The target is the cytosolic iron-sulfur protein assembly protein CIAO1 homolog from Pentapetalae, possibly a single domain of it: MENSDCEAQFAEGNIELKELQTLEGHTDRVWSVAWKPGSAAAPPTLSSCSGDKTIRIWQMNPSTGLFHCKEVLDETHTRTVRSCAWSPNGEFLATASFDATTAIWKQVGDEYEVVTTLEVLCY

The starting binder is a 117-residue nanobody: QLQLVESGGGLVQAGGSLRLSCTASGSAAMMGWFRQGPGKEREFVAVITVAGGNTYYVDSVKGRFTISRDNAKNTLYLQMNSLKSEDTAVYYCAAWLIAGSSLYIYWGKGTRVTVSS

The two are predicted to dock like this:
């Protein structure tokens, strides 16, 4: 799997007051983006979740203000990841999928690990 | 299109203080300050998330600069204390918006800060 291919390509006009970056890497629709709350010790971080069954973790490059993909959270959900939400202190990320589960991820060092998976029963 | 208007720049003696303001024409997910000194590339100064108020600073301004926001007014502030000559720069307000998988970064036109020794 591609670890560095989620870096965004930056295109900037020197006279424009607006810059566009596409968060490249997902191979299907991005359904949700969520800002990580919490630590002032690291640059701003966000998560994206997608029909490609993955979540991507993005962090701001302070030199440019652009975001680069730090990690791909895969091999957990078997269907579209429809939403993602961070715990208030940023310690946990919840990812809800059409596979009828919600995975709870915890940051351990620079990586995210699934600590539990919750079954969701819809009637 | 989001518009950003900076104010509060000026001439100040080393050791002095200034407060910069940036008013946004609409909502943003995150706002921040960059600066460009004479003959230098634009560099990051500080950011704050609108939700949660999380801040992050470049090391050279930690303890001297404080970023803050009035969410009701869509106004960003930078309190600059203990100013040094190397803080001389044009200060640019920046705002980040996300729509789908697209990230938009909006820039103000800048406000000039000159620190005399």
């Amino acid at each position: 799997m591609e670890n560095s291919d989620c870096e965004a390509q930056f295109a900037e006009g020197n006279i424009e007051l607006k810059e566009l970056q596409t968060l490249e890497g997902h191979t299907d629709r991005v359904w949700s983006v969520a800002w990580k709350p919490g630590s002032a010790a690291a640059p701003p971080t966000l998560s994206s979740c997608s029909g490609d069954k993955t979540i991507r973790i993005w962090q701001m490059n302070p030199s440019t203000g652009l975001f680069h993909c730090k990690e791909v959270l895969d091999e957990t959900h078997t269907r579209t990841v429809r939403s993602c939400a961070w715990s208030p202190n940023g310690e946990f990320l919840a990812t809800a999928s059409f596979d009828a589960t919600t995975a709870i991820w915890k940051q351990v060092g620079d990586e995210y690990e699934v600590v539990t998976t919750l079954e969701v029963l819809c009637y | 299109q989001l518009q950003l208007v900076e104010s509060g720049g000026g001439l100040v003696q080393a050791g002095g203080s200034l407060r910069l303001s940036c008013t946004a024409s609409g909502s943003a997910a995150m706002m921040g300050w960059f600066r460009q000194g004479p003959g230098k590339e634009r560099e990051f100064v500080a950011v704050i998330t609108v939700a949660g108020g999380n801040t992050y600073y470049v090391d050279s301004v930690k303890g001297r600069f404080t970023i803050s926001r009035d969410n009701a007014k869509n106004t960003l502030y930078l309190q600059m204390n203990s100013l040094k000559s190397e803080d001389t720069a044009v200060y640019y307000c920046a705002a980040w918006l996300i729509a789908g998988s697209s990230l938009y970064i909006y820039w103000g036109k800048g406000t000039r800060v000159t620190v005399s020794s």

The site has two neighboring parts. Binder residues 101 to 107 run alongside target Leu17 to Leu23, joined to them by backbone hydrogen bonds. Other binder side chains cover a largely nonpolar surface formed by target Trp35, Pro44, Met60 and Phe67 and the surrounding loops. Numbering is sequential along each chain and follows no antibody scheme.

All structures and binding outcomes here are computed predictions, not experimental measurements. Each variant is made from and compared with the reference, the best design so far.

The first variant is A29V/Y56F. Binder Ala29 rests on target Trp35, and binder Tyr56 lies across target Ala40, Ala42, Pro43 and Pro44. Should the binder carry both swaps, its affinity is predicted to fall. Val29 only grazes target Val33, and Phe56 keeps just Pro44. Both positions lose contact, so either could be responsible.

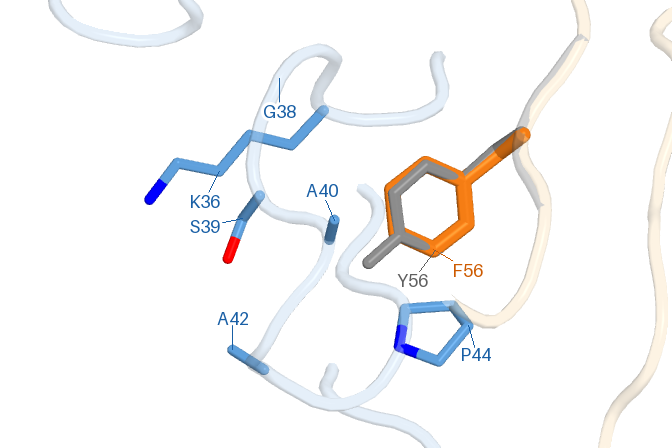
Y56F near target Ala40, Ala42 and Pro44, with the old binder superimposed, the old side chain gray, the new one orange and target residues blue. In every panel, a dashed line is a polar contact in that particular model; the description keeps to bonds found in a majority of the models.

In L103Q/Y104L, the original Leu103 touches target Gln21 and Phe67, and Tyr104 touches target Lys18 and Leu20. For this pair, predicted binding is steady. Gln103 adds target Leu23 and Leu66 and a hydrogen bond to the Phe67 backbone, while Leu104 keeps the tyrosine's partners. Binder Trp107 loses a hydrogen bond to target Glu19, which may offset the gains.

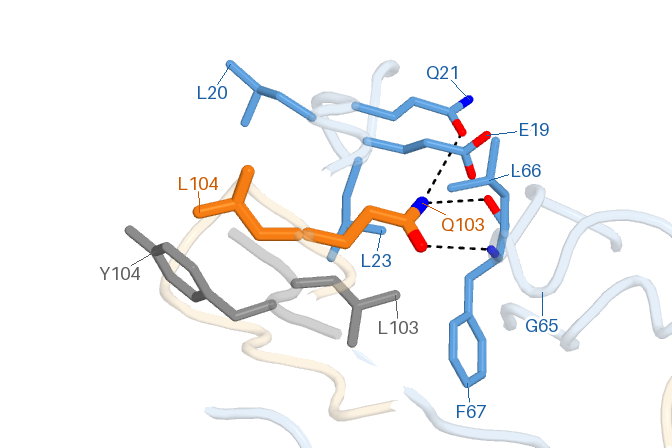
L103Q/Y104L beside target Leu20, Gln21, Leu23 and Phe67.

T49I replaces a threonine with no lasting target contact. The swap pushes predicted binding upward, and the variant becomes the reference. Ile49 reaches target Trp35, probably helping by covering part of the indole ring with hydrocarbon.

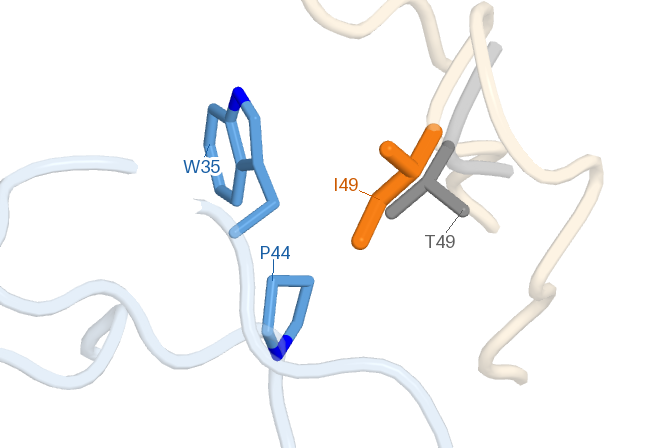
T49I beside target Trp35 and Pro44.

G52F puts a ring on a glycine that also lacks a steady partner. Its computed effect on binding is negligible, and it is set aside. Phe52 meets target Trp35 and Pro37, so the contacts alone do not explain the absence of a gain.

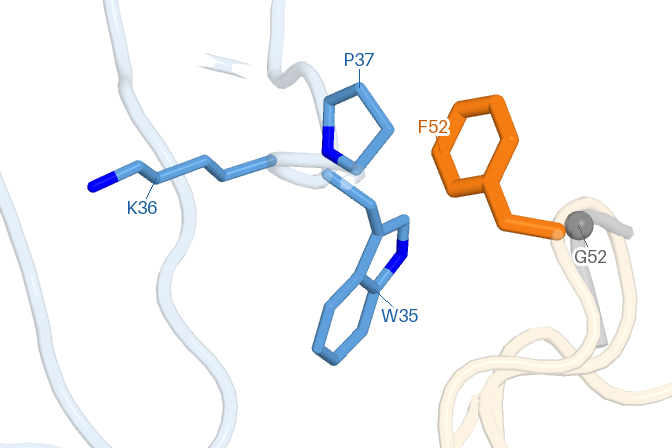
G52F beside target Trp35, Lys36 and Pro37.

S102V/I105Y alters a serine that brushes target Leu20 and Gln21, and an isoleucine that touches target Gly65 and pairs with the Glu19 backbone. With these swaps, affinity is expected to fall. Val102 settles on Leu20 and Tyr105 adds packing against Glu19, but binder Phe34 leaves target Thr64 and binder Trp107 loses its bond to Glu19. The added bulk may disturb neighboring contacts.

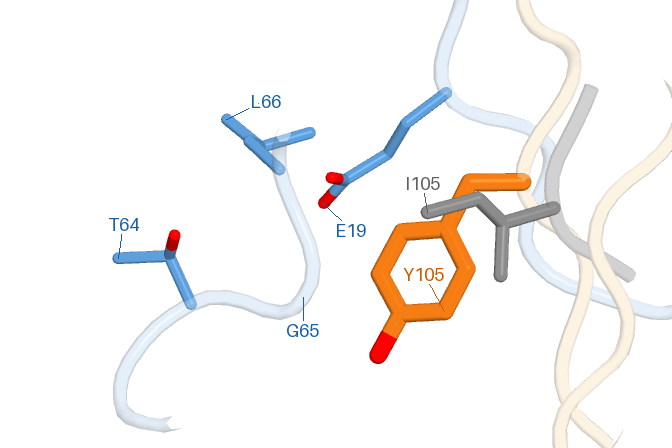
I105Y beside target Glu19, Thr64 and Gly65.

W96E removes a tryptophan that lies against target Gly65 and hydrogen-bonds to its backbone. For this swap, predicted binding is much lower. The binder adopts a different pose, with Glu96 scarcely reaching target Val33. A carboxylate offers neither the indole's hydrogen-bond donor nor its broad surface, which likely help seat the binder.

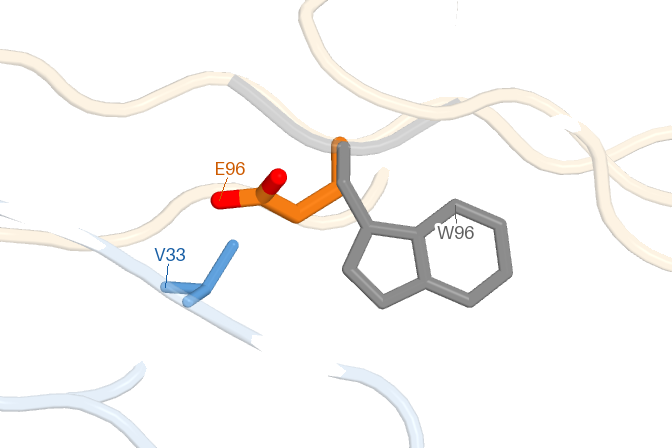
W96E near target Val33, with the old binder superimposed.

I49M exchanges the isoleucine resting on target Trp35 for a longer side chain. This moves modelled binding downward. Met49 keeps Trp35 and adds target Pro44, while binder Trp107 loses its bond to target Glu19. A compact, branched residue may fit here at less cost than a flexible one.

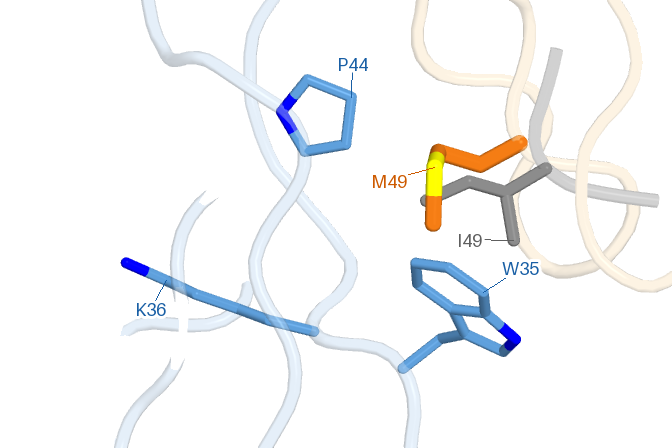
I49M beside target Trp35, Lys36 and Pro44.

N54S shortens an asparagine that touches target Pro37. The predicted effect is neutral, and Asn54 stays. Ser54 instead contacts target Gly38 and bonds to its backbone, apparently an even trade along this loop.

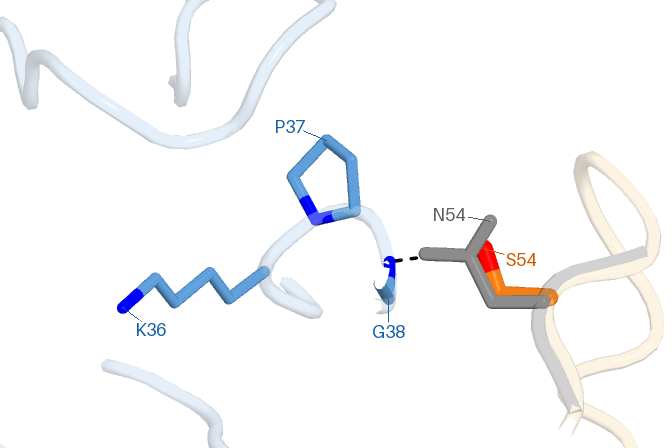
N54S beside target Pro37 and Gly38.

W96R/L103K puts positive charges in place of the tryptophan on target Gly65 and the leucine on target Gln21 and Phe67. Should the binder carry both, its predicted affinity drops sharply. The binder cannot be placed reliably, so no new contacts can be read. Loss of Trp96 is a plausible cause, given W96E, but Lys103 may contribute.

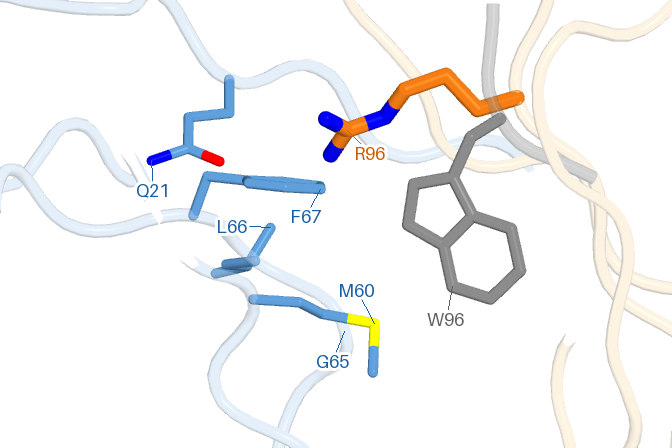
W96R, overlaid on the reference pose, near target Met60, Gly65 and Phe67.

In Y56W/S102M, the outgoing tyrosine covers target Ala41 through Pro44, and the serine skims target Leu20 and Gln21. For this variant, computed binding is lower. Yet Trp56 bonds to the backbones of target Ala40 and Ala42 and reaches Pro62, while Met102 meets target Leu20 and Thr22. These richer contacts do not account for the decline.

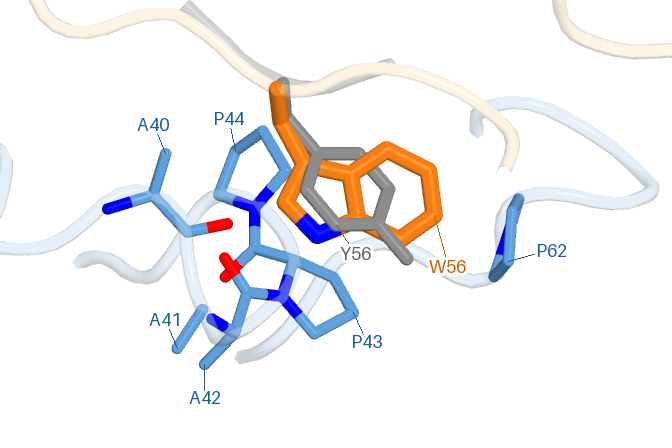
Y56W beside target Ala40, Ala42, Pro44 and Pro62.

Y104I replaces a ring that, in this reference, leans on target Leu20. The swap leaves predicted binding about where it was. Ile104 touches target Lys18 as well as Leu20, suggesting that an aliphatic side chain can do the ring's job.

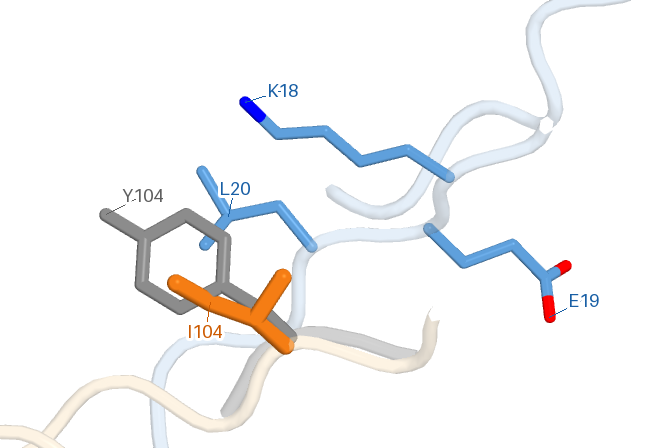
Y104I beside target Lys18, Glu19 and Leu20.

L103I shifts the branch point of the leucine contacting target Gln21 and Phe67. The prediction is favorable, and Ile103 joins Ile49 in the reference. The backbone bond to Gln21 and the Phe67 contact persist, but side-chain packing moves from Gln21 to target Leu23. Isoleucine's shape probably suits this nonpolar pair better.

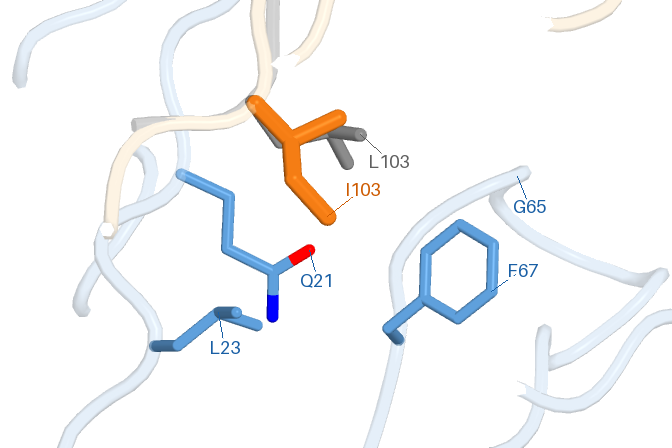
L103I beside target Gln21, Leu23 and Phe67.

A29G/M30D changes two residues on target Trp35, of which the methionine also touches target Pro44 and Phe67. With both swaps, affinity is predicted to fall steeply. Gly29 loses steady contact, and Asp30 retains only Trp35, to which it hydrogen-bonds. The pose shifts, and binder Trp96 loses its bond to target Gly65. Burying a charge on this nonpolar patch is a likely cost, though the glycine's share is unknown.

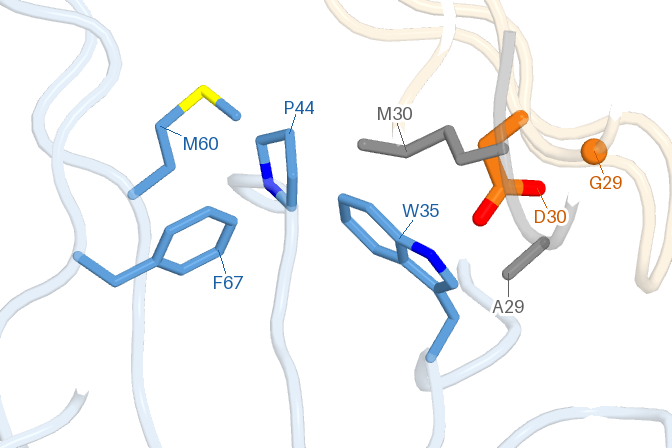
A29G/M30D beside target Trp35, Pro44 and Phe67.

Y104I returns, now next to binder Ile103, where the tyrosine touches target Lys18 and Leu20. For this swap, modelled binding is again steady, and Tyr104 stays. Ile104 keeps only Lys18, further suggesting a tolerant position.

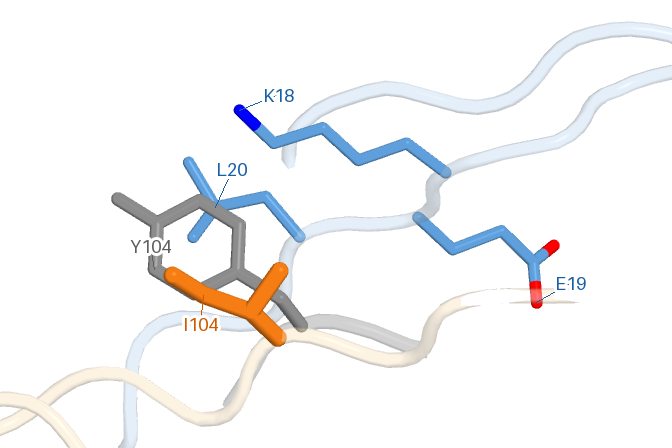
Y104I with target Lys18, Glu19 and Leu20.

I49W/I98Y puts aromatic rings in place of two isoleucines on target Trp35, the second of which also touches target Val33. Together they push predicted binding downward. Trp49 leaves Trp35 for target Gly38 and Pro44, and Tyr98 keeps only Trp35. Binder Met30, Val47 and Tyr56 lose target Phe67, Met60 and Pro44, respectively, which suggests crowding by one or both rings.

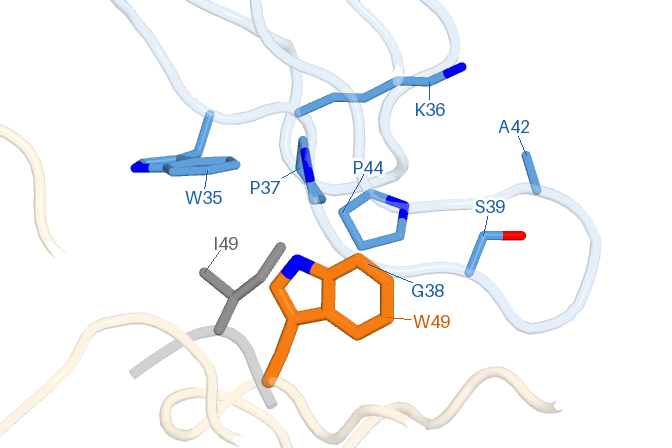
I49W beside target Trp35, Gly38 and Pro44.

S101I/S102K replaces two serines. The first touches target Val30 and pairs with the Leu23 backbone, while the second grazes target Leu20 through Thr22. The computed effect on binding is favorable, and both swaps enter the reference. Ile101 keeps its partners and adds target Thr22, Lys102 rests on Leu20, and binder Ile98 trades target Val33 for Leu46. Longer side chains may cover the strand better, though neither swap is tested alone.

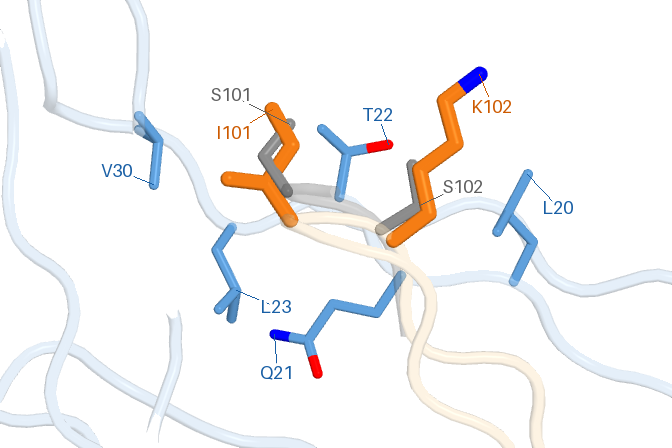
S101I/S102K beside target Leu20, Thr22, Leu23 and Val30.

I103E places an acid where isoleucine meets target Leu23 and Phe67. Should the binder carry it, affinity is expected to fall. Glu103 gains hydrogen bonds to target Gln21 and the Phe67 backbone but loses Leu23, and binder Ile98 leaves target Trp35 and Leu46. Since neutral glutamine is tolerated here in an earlier pair, the cost may lie in stripping water from a charge.

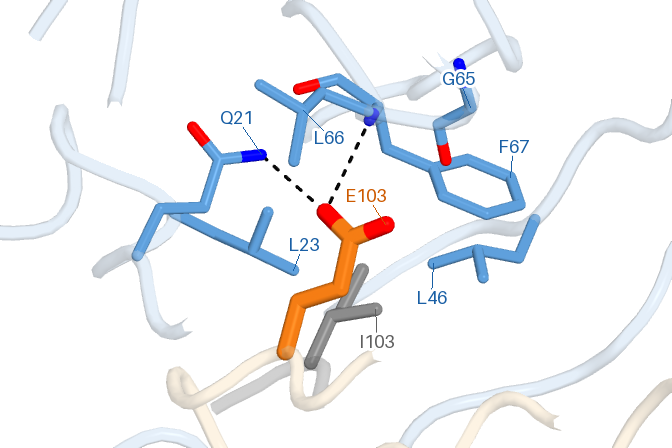
I103E beside target Gln21, Leu23 and Phe67.

T55L changes a threonine in glancing contact with target Ala40. For this swap, predicted binding holds level, and the reference stands. Leu55 merely brushes target Ala40 and Ser39, probably too far out to matter.

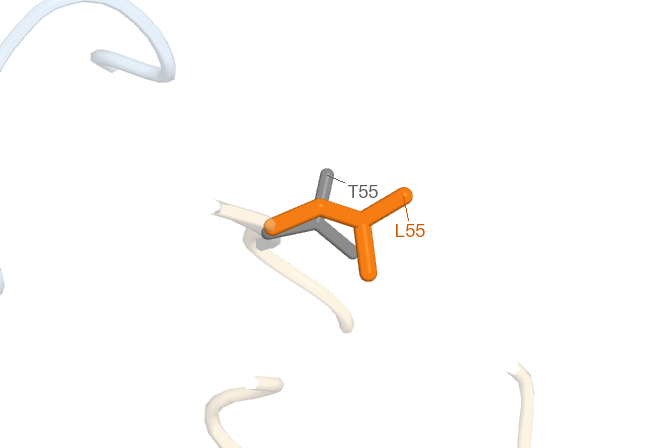
T55L, with no target residue near enough to draw.

A29D/G52F alters the alanine on target Trp35 and the glycine with no steady partner. The pair pushes predicted binding upward and is carried forward. Asp29 stays against Trp35, and Phe52 lies on Trp35 and target Pro37, perhaps enclosing the indole more fully. G52F alone is neutral in an earlier reference, so the gain could come from Asp29, the combination or the changed background.

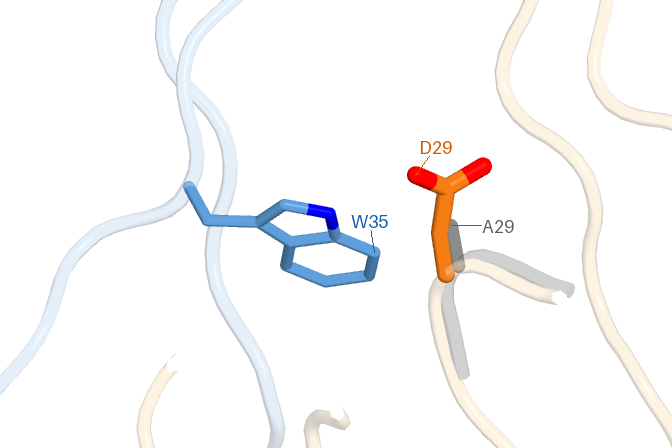
A29D beside target Trp35.

The best design overall carries A29D/T49I/G52F/S101I/S102K/L103I. Its interface is modelled with confidence, and it is predicted to bind far better than the starting nanobody.

Its sequence is: QLQLVESGGGLVQAGGSLRLSCTASGSADMMGWFRQGPGKEREFVAVIIVAFGNTYYVDSVKGRFTISRDNAKNTLYLQMNSLKSEDTAVYYCAAWLIAGIKIYIYWGKGTRVTVSS

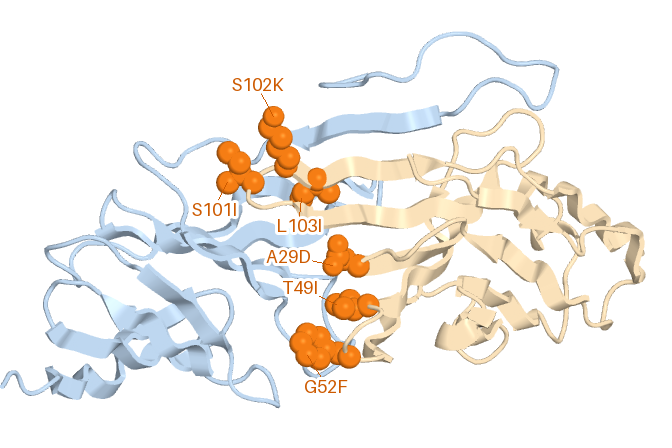
The final complex, with the target pale blue, the binder pale orange and the side chains that differ from the start as orange spheres.

Against this target, the predictions favor close, mostly nonpolar cover for target Trp35, supplied by binder Met30, Ile49, Phe52 and Ile98. Isoleucine is the best residue tried at binder position 49, while Phe52 is favored in company with Asp29. Binder Trp96 appears to anchor the pose through target Gly65, and binder Tyr56 is worth keeping on the loop around target Pro44, although its replacements are tested only in pairs.

Along target Leu17 to Leu23, the favored designs keep backbone pairing through binder positions 101, 103, 105 and 107, with Ile103 against target Leu23 and Phe67 and the binder's Ile101/Lys102 pair alongside. Binder positions 54, 55 and 104 tolerate the swaps tried. The predictions disfavor charge at binder positions 96 and 103, and probably 30, as well as aromatic bulk at 49 and 98 together. Extra contacts or hydrogen bonds do not by themselves ensure stronger predicted binding.